An arginine projected from a loop of the target, offering a positive charge beside a patch of valine, proline and phenylalanine. The target was an aminotransferase class I/II-fold pyridoxal phosphate-dependent enzyme from Achromobacter, possibly a single domain of it, and the binder was a nanobody. Every structure here was modeled, so each effect on binding is a prediction rather than a measurement.

Target sequence: MPRNQAFQRRRDDCLDALNAIEGIHCRTPEGAFYLFPSCEGLIGRTTPQGRVLKSDVHVSQFFLEAAHVAVVPGSAFGAEGYFRISFATSDERLAQACKRLRDTCDTLD

Starting nanobody: QVQLVESGGGLVQAGGSLRLSCAASGSLSFILAMGWYRQAPGKQRELVAAILIDGELEYADSVKGRFTLSRDNAKNTVYLQMNSLKPEDTAVYYCNVIVDDSYWGQGTQVTVSS

The predicted pose of the binder on its target:
Amino acid sequence: MPRNQAFQRRRDDCLDALNAIEGIHCRTPEGAFYLFPSCEGLIGRTTPQGRVLKSDVHVSQFFLEAAHVAVVPGSAFGAEGYFRISFATSDERLAQACKRLRDTCDTLD
Amino acid sequence: QVQLVESGGGLVQAGGSLRLSCAASGSLSFILAMGWYRQAPGKQRELVAAILIDGELEYADSVKGRFTLSRDNAKNTVYLQMNSLKPEDTAVYYCNVIVDDSYWGQGTQVTVSS
Repeated sequence: MPRNQAFQRRRDDCLDALNAIEGIHCRTPEGAFYLFPSCEGLIGRTTPQGRVLKSDVHVSQFFLEAAHVAVVPGSAFGAEGYFRISFATSDERLAQACKRLRDTCDTLD
Repeated sequence: QVQLVESGGGLVQAGGSLRLSCAASGSLSFILAMGWYRQAPGKQRELVAAILIDGELEYADSVKGRFTLSRDNAKNTVYLQMNSLKPEDTAVYYCNVIVDDSYWGQGTQVTVSS
């Protein structure tokens, strides 16, 4: 499979999985190895432990702690309400990450 | 609580070098980002360099090739090696650590004379 087609397939699969998550919205990126989903739809929701998610930093910490998925909060580079996730990993690991994120978001209020 | 200790600023001639250091301590579970911003008089604070939880290094375009960010994970310390300094690099440099919130050092002055 040509490198461009494999990159686009991986990007599109990840994009579809992220957009299937309630409260997350992600536009098609322009040729990067990263996606920049909005998590604004998650802000204000409450974790099973009773924590209110008040920022992309809180969302990113929640993903790390509960889903074991490391994402970069958009606040680290001036994009409040967003996070950055890489899809340069293997197809299996990416699919597992997306499943973990969905399951974790489903636990919110 | 997070405490940040910055050092290494000062006055230097154009073309010179400085090395900034920032040591973080306190409640440091799950550091999401650590690095440096700067603010020149009359300007907004801008990102200089950061190490992000996904292992990526980010640099402002204006410092690429001249500044190098590195870290010592055992000490939760980042270092900014600033080479080929220009008068335009004159600013207060702030250490930034993102954990459960964004934490800032008190800032260290870097002054580059022509």

Residues are numbered sequentially along each chain, not by an antibody scheme. The target's arginine, Arg84, initially formed salt bridges with Asp54 and Glu58 of the binder's CDR2. In CDR1, Phe30 and Leu32 lay against a target helix carrying Ser60, Gln61 and Leu64, while Ile98 of CDR3 met the target's Val57 and Ala76. Each variant was made from the best design so far, the working design.

When Ala33→Leu was applied in CDR1, contact with the target was expected to strengthen. Both side chains only grazed the target's Ala76, and the binder lost packing from Leu32 to Gln61 and from Ile98 to Ala76, so the contacts did not explain the gain. Leu33 entered the working design.

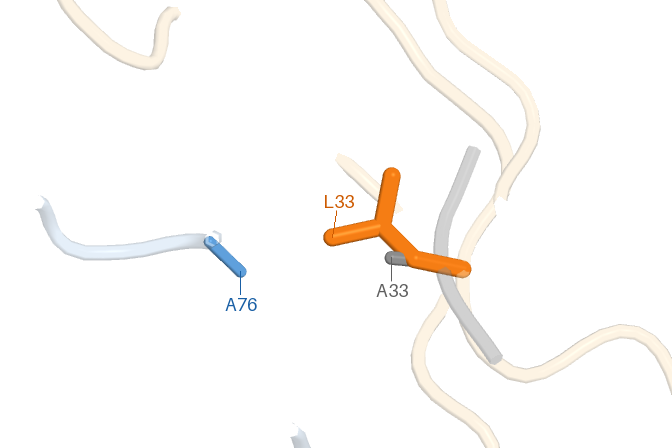
Ala33→Leu beside Ala76, with the old side chain gray, the new one orange and target residues blue. Only one of the repeated predictions is pictured each time, with dashes for its possible hydrogen bonds; only those that persist from model to model count as bonds in the text.

With Glu58→Ile in CDR2, the binder was predicted to grip far worse. Glutamate had rested on the target's Phe77 while pairing with Arg84, and the variant could not be placed reliably. Isoleucine offered hydrocarbon for the ring but no charge for the arginine, a likely reason for the loss.

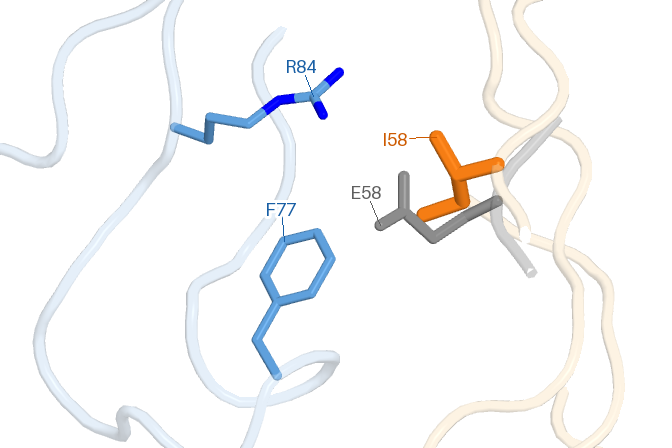
Glu58→Ile near the target's Phe77 and Arg84.

Phe30→Gly and Leu33→Ile, compared with the working design, produced looser predicted binding. The ring had covered the target's Leu64 and Glu65, whereas glycine merely brushed Gln61 and Leu64. Ile33 settled against Pro73 and Ala76, but framework Leu47 left the target's Phe77. Uncovering the helix may have been costly, although neither replacement was tested alone.

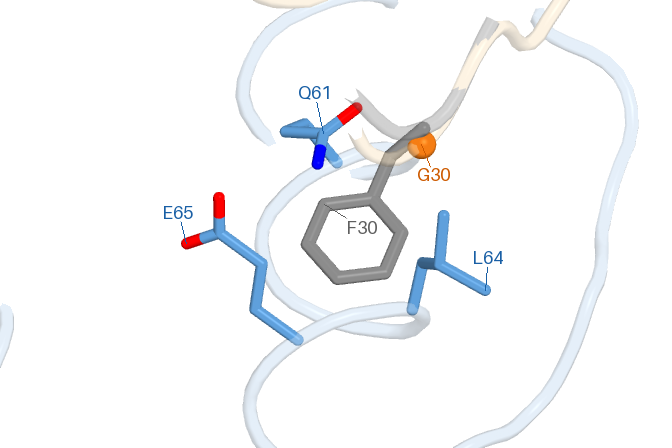
Phe30→Gly near the target's Gln61, Leu64 and Glu65.

The binder bearing Phe30→Glu and Asp100→Asn was computed to engage the target about as tightly as the working design. Glu30 still lay on the target's Leu64, though not on Glu65, and residue 100 in CDR3 remained peripheral. Position 30 apparently did not require a ring. The pair was not adopted.

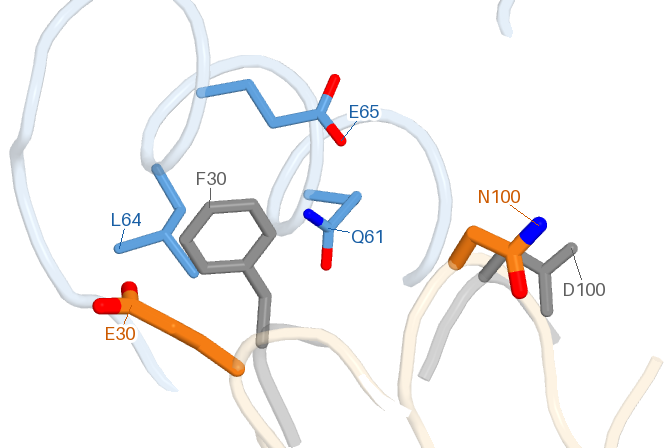
Phe30→Glu and Asp100→Asn, with the target's Gln61, Leu64 and Glu65.

CDR2 was altered by Leu52→Tyr and Ile53→Gln, and the predicted grip was greatly loosened. The original residues had made nonpolar contacts with the target's Val72 and Ala70, respectively, and the variant had no dependable binding pose. Added bulk, added polarity or both may have been responsible.

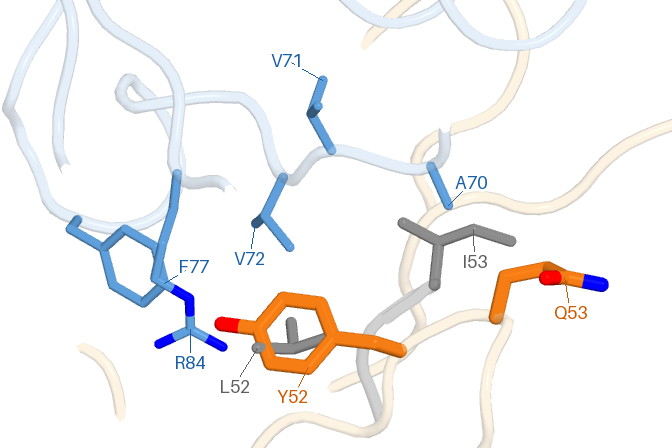
Leu52→Tyr and Ile53→Gln laid onto the earlier design's pose, with the target's Ala70, Val71, Val72, Phe77 and Arg84.

When Phe30→Glu and Leu52→Asn were applied, binding was expected to weaken sharply. Packing on the target's Leu64, Glu65 and Val72 gave way to an uncertain pose. Because Glu30 had been tolerated in another pairing, suspicion fell on Asn52, whose amide would find no hydrogen-bonding partner in a valine side chain.

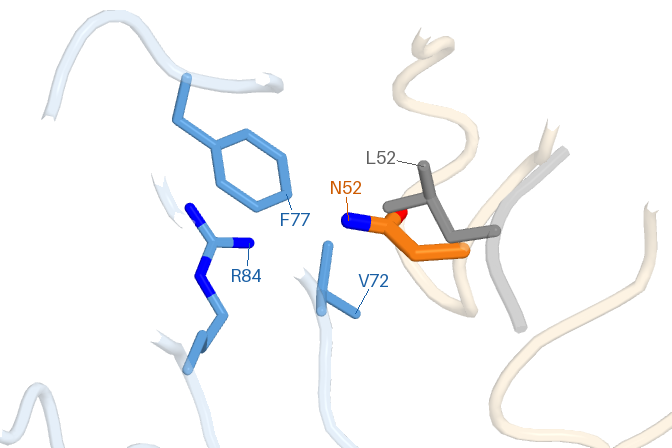
Leu52→Asn near the target's Val72, Phe77 and Arg84.

With Phe30→Arg and Ser102→Arg, the binder was predicted to grip better. Arg30 preserved the packing on the target's Leu64 and Glu65 and added a salt bridge to Glu65. In CDR3, where serine had made no lasting contact, Arg102 hydrogen-bonded to the backbone of the target's Ser75, although Asp54 slipped off Val72. Arginine's long stem and charged tip plausibly suited both sites, but their contributions could not be separated. Both were carried forward.

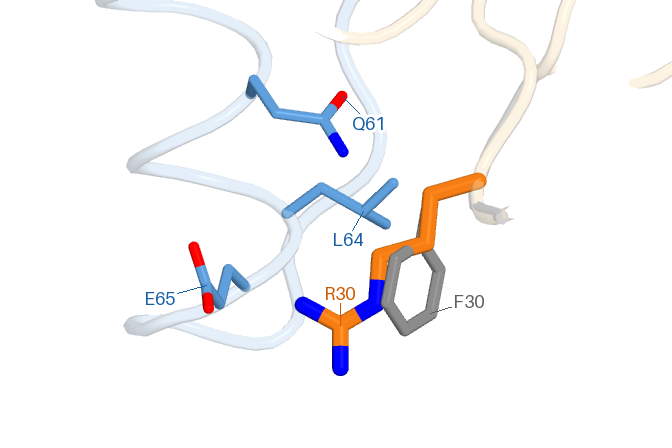
Phe30→Arg near the target's Gln61, Leu64 and Glu65.

Glu56→Gly and Asp101→Asn produced roughly equivalent predicted binding. Glycine gave up a hydrogen bond to the target's Tyr34 and a salt bridge to Arg84, while residue 101 stayed at the fringe near Val57. Glu56 therefore seemed dispensable, perhaps because Asp54 and Glu58 could still serve the arginine. The working design was unchanged.

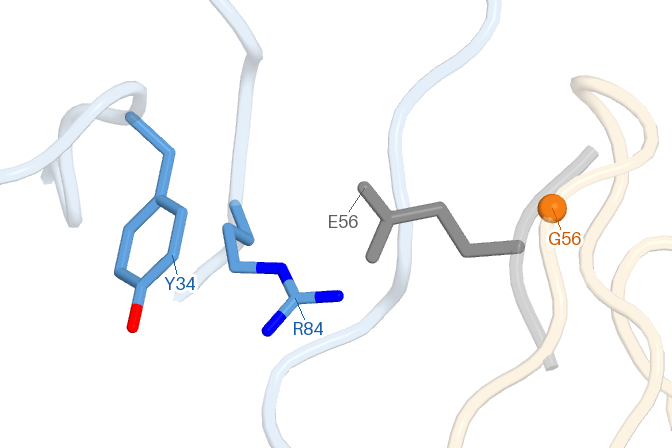
Glu56→Gly near the target's Tyr34 and Arg84.

The binder bearing Glu58→Leu and Val99→Pro was computed to engage the target far less tightly, and its placement was doubtful. Leucine removed the charge that had paired with the target's Arg84, as isoleucine had. Val99 in CDR3 had only skimmed Val57 and Gln61, but proline constrains the backbone, so either replacement could have done harm.

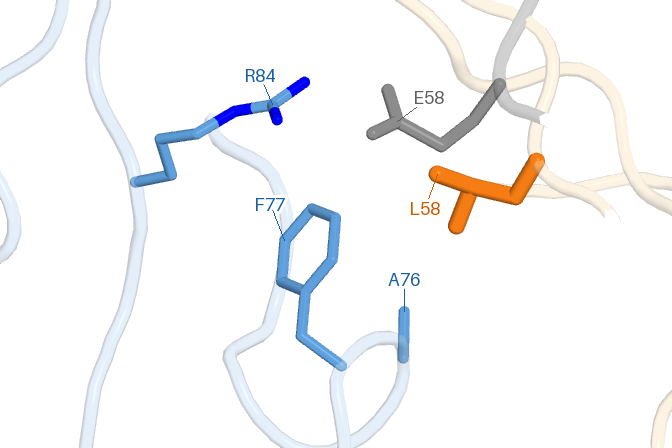
Glu58→Leu near the target's Ala76, Phe77 and Arg84.

The binder was altered by Leu32→Phe and Asp100→Gln, and its predicted grip was loosened. Phe32 added the target's Leu64 to leucine's contacts with Ser60, Gln61 and Pro73, but Gln100 lacked the backbone hydrogen bond that Asp100 had made to Arg51. Elsewhere, Asp54 regained Val72, Ile98 moved from Pro73 to Ala76, and Leu47 left Phe77. The wider reach of the ring apparently did not offset these shifts, and the pair was set aside.

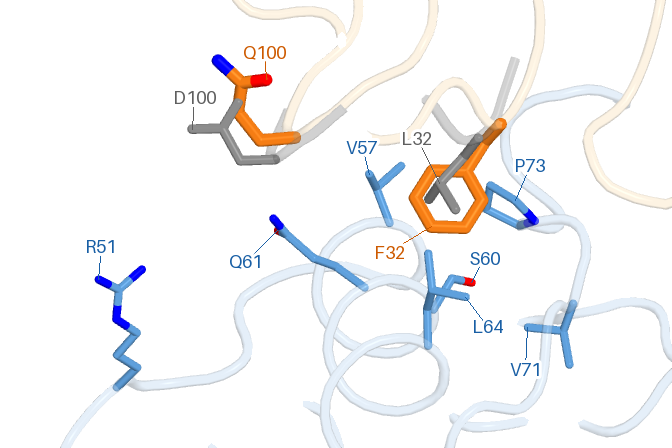
Leu32→Phe and Asp100→Gln, with the target's Arg51, Val57, Ser60, Gln61, Leu64 and Pro73.

When Leu32→Ile and Leu52→Ala were applied, binding was expected to strengthen. Ile32 kept leucine's contacts and also reached the target's Leu64, while the much smaller Ala52 still touched Val72. Asp54 packed on Val72 and Glu56 on Tyr34, though Arg30 lost Glu65 and its salt bridge. Trimming residue 52 may have let CDR2 settle closer, but the gain belonged to the pair, and both joined the working design.

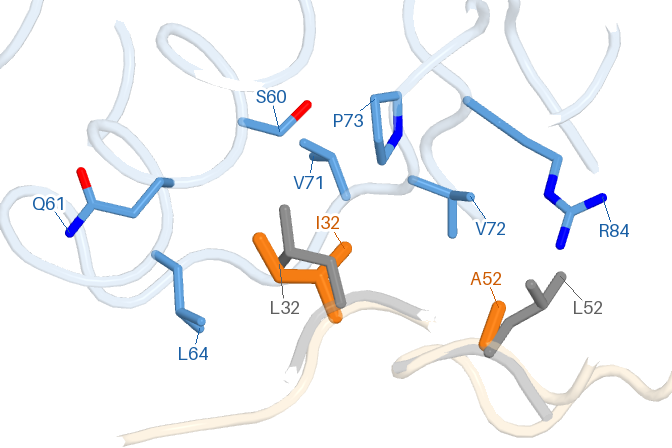
Leu32→Ile and Leu52→Ala, with the target's Ser60, Gln61, Leu64, Val72, Pro73 and Arg84.

With Val99→Pro alone, the binder was predicted to grip far worse, and no trustworthy pose emerged. Valine had made only glancing contact with the target's Gln61, so lost packing was an unlikely cause. Proline, with its restricted backbone and missing amide hydrogen, more probably distorted CDR3.

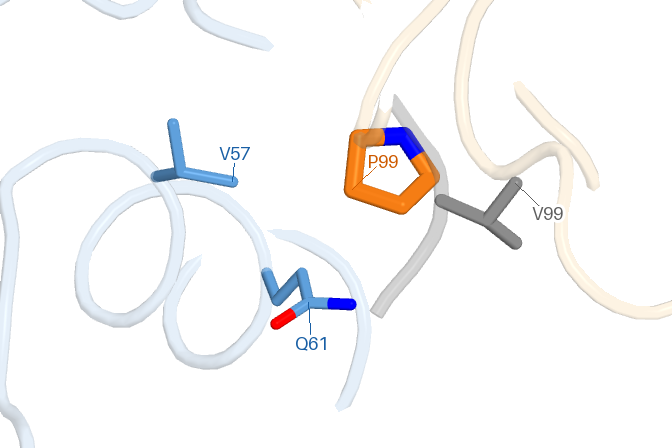
Val99→Pro near the target's Val57 and Gln61.

Asp101→Thr in CDR3 produced much looser predicted binding. Aspartate had by then formed a hydrogen bond to the target's His58, whereas threonine only grazed Val57, and Ile32 lost Leu64. Asparagine had been tolerated in an earlier pairing, so threonine's branched shape and shorter polar reach may have mattered more than the missing charge.

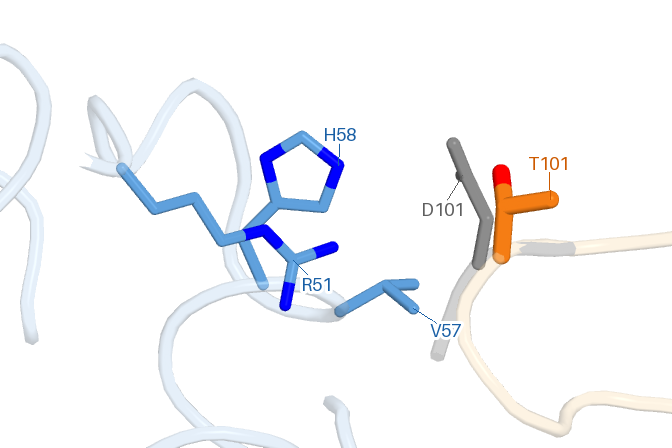
Asp101→Thr near the target's Arg51, Val57 and His58.

The binder bearing Asp54→Glu in CDR2 was computed to engage the target far less tightly. Aspartate had packed on the target's Val72 and paired with Arg84, but glutamate lay on Ala70 instead. Although Glu56 took up a salt bridge to Arg84, Ala52 lost Val72 and Ile53 lost Ala70. The charge was conserved, so the extra methylene seemed to have upset the loop's fit.

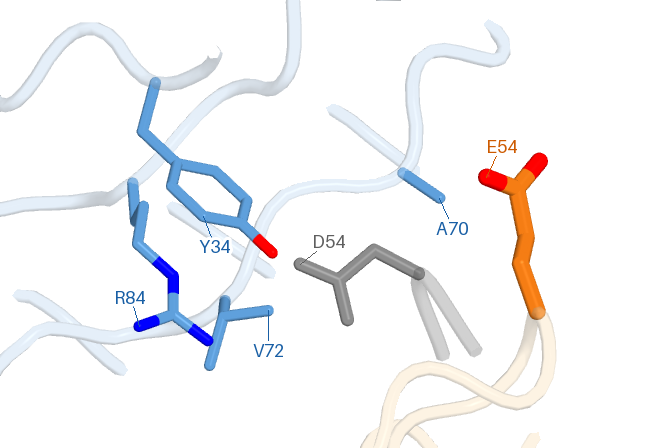
Asp54→Glu near the target's Tyr34, Ala70, Val72 and Arg84.

The binder was altered by Glu58→Lys, and its predicted grip was greatly loosened. The salt bridge to the target's Arg84 vanished, lysine scarcely reached Phe77, and Leu47 also lost that ring. Like charges probably repelled, and every replacement tried here had removed the carboxylate and fared much worse.

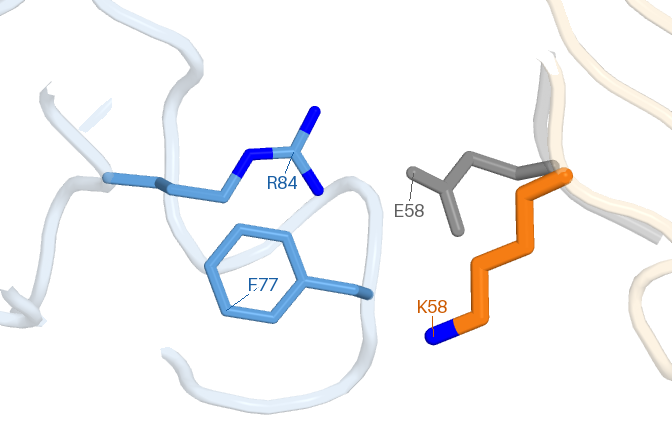
Glu58→Lys near the target's Phe77 and Arg84.

When Ala52→Phe was applied, binding was expected to weaken. The ring kept the target's Val72 and reached Phe77 and Arg84, while Leu33 and framework Tyr37 gained packing on Ala76. However, Asp54 lost Val72 and Ile98 lost Pro73, suggesting that the bulk displaced better-fitting neighbors. Alanine was retained.

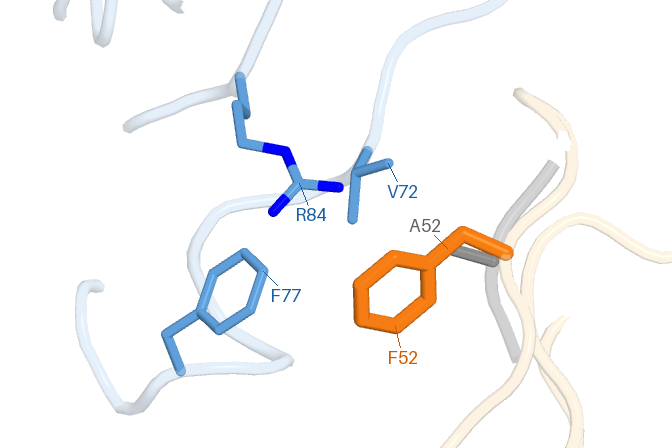
Ala52→Phe near the target's Val72, Phe77 and Arg84.

The best design overall carried Phe30→Arg, Leu32→Ile, Ala33→Leu, Leu52→Ala and Ser102→Arg. It had a confidently modeled interface and was predicted to bind far better than the starting nanobody.

Final nanobody: QVQLVESGGGLVQAGGSLRLSCAASGSLSRIILMGWYRQAPGKQRELVAAIAIDGELEYADSVKGRFTLSRDNAKNTVYLQMNSLKPEDTAVYYCNVIVDDRYWGQGTQVTVSS

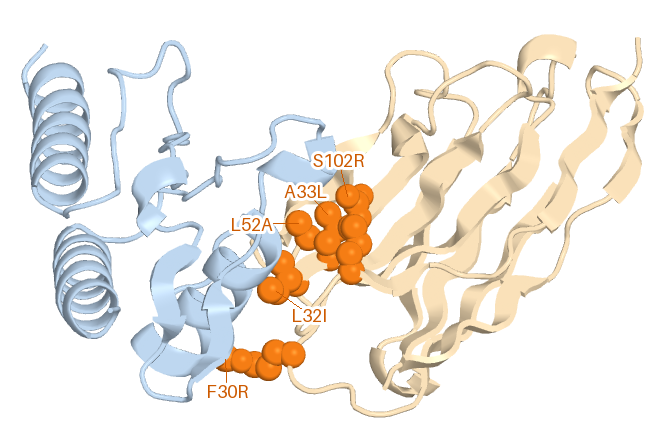
The final complex, with the target pale blue, the binder pale orange and side chains that differ from the start as orange spheres.

The predictions favored a binder that met the target's Arg84 with two well-placed acids, a short aspartate at 54 and a glutamate at 58 that also lay on Phe77. Beside them, the target's Val72, Ala70 and Leu64 were best served by a small nonpolar residue at 52 and isoleucine at 53. Along the helix, the favored design placed isoleucine at 32 and, at 30, an arginine that covered Leu64 and hydrogen-bonded to its backbone. Leucine at 33 helped for reasons that remained unclear.

In CDR3, the models favored Ile98 against the target's Val57 and Pro73, with polar links from the Asp100 backbone to Arg51, Asp101 to His58 and Arg102 to the Ser75 backbone. The framework added Tyr37, bonded to the Ala76 backbone, and Leu47 on Phe77. The predictions argued against removing or reversing the charge at 58, lengthening residue 54, placing an aromatic or probably a polar residue at 52, and introducing proline at 99 or threonine at 101.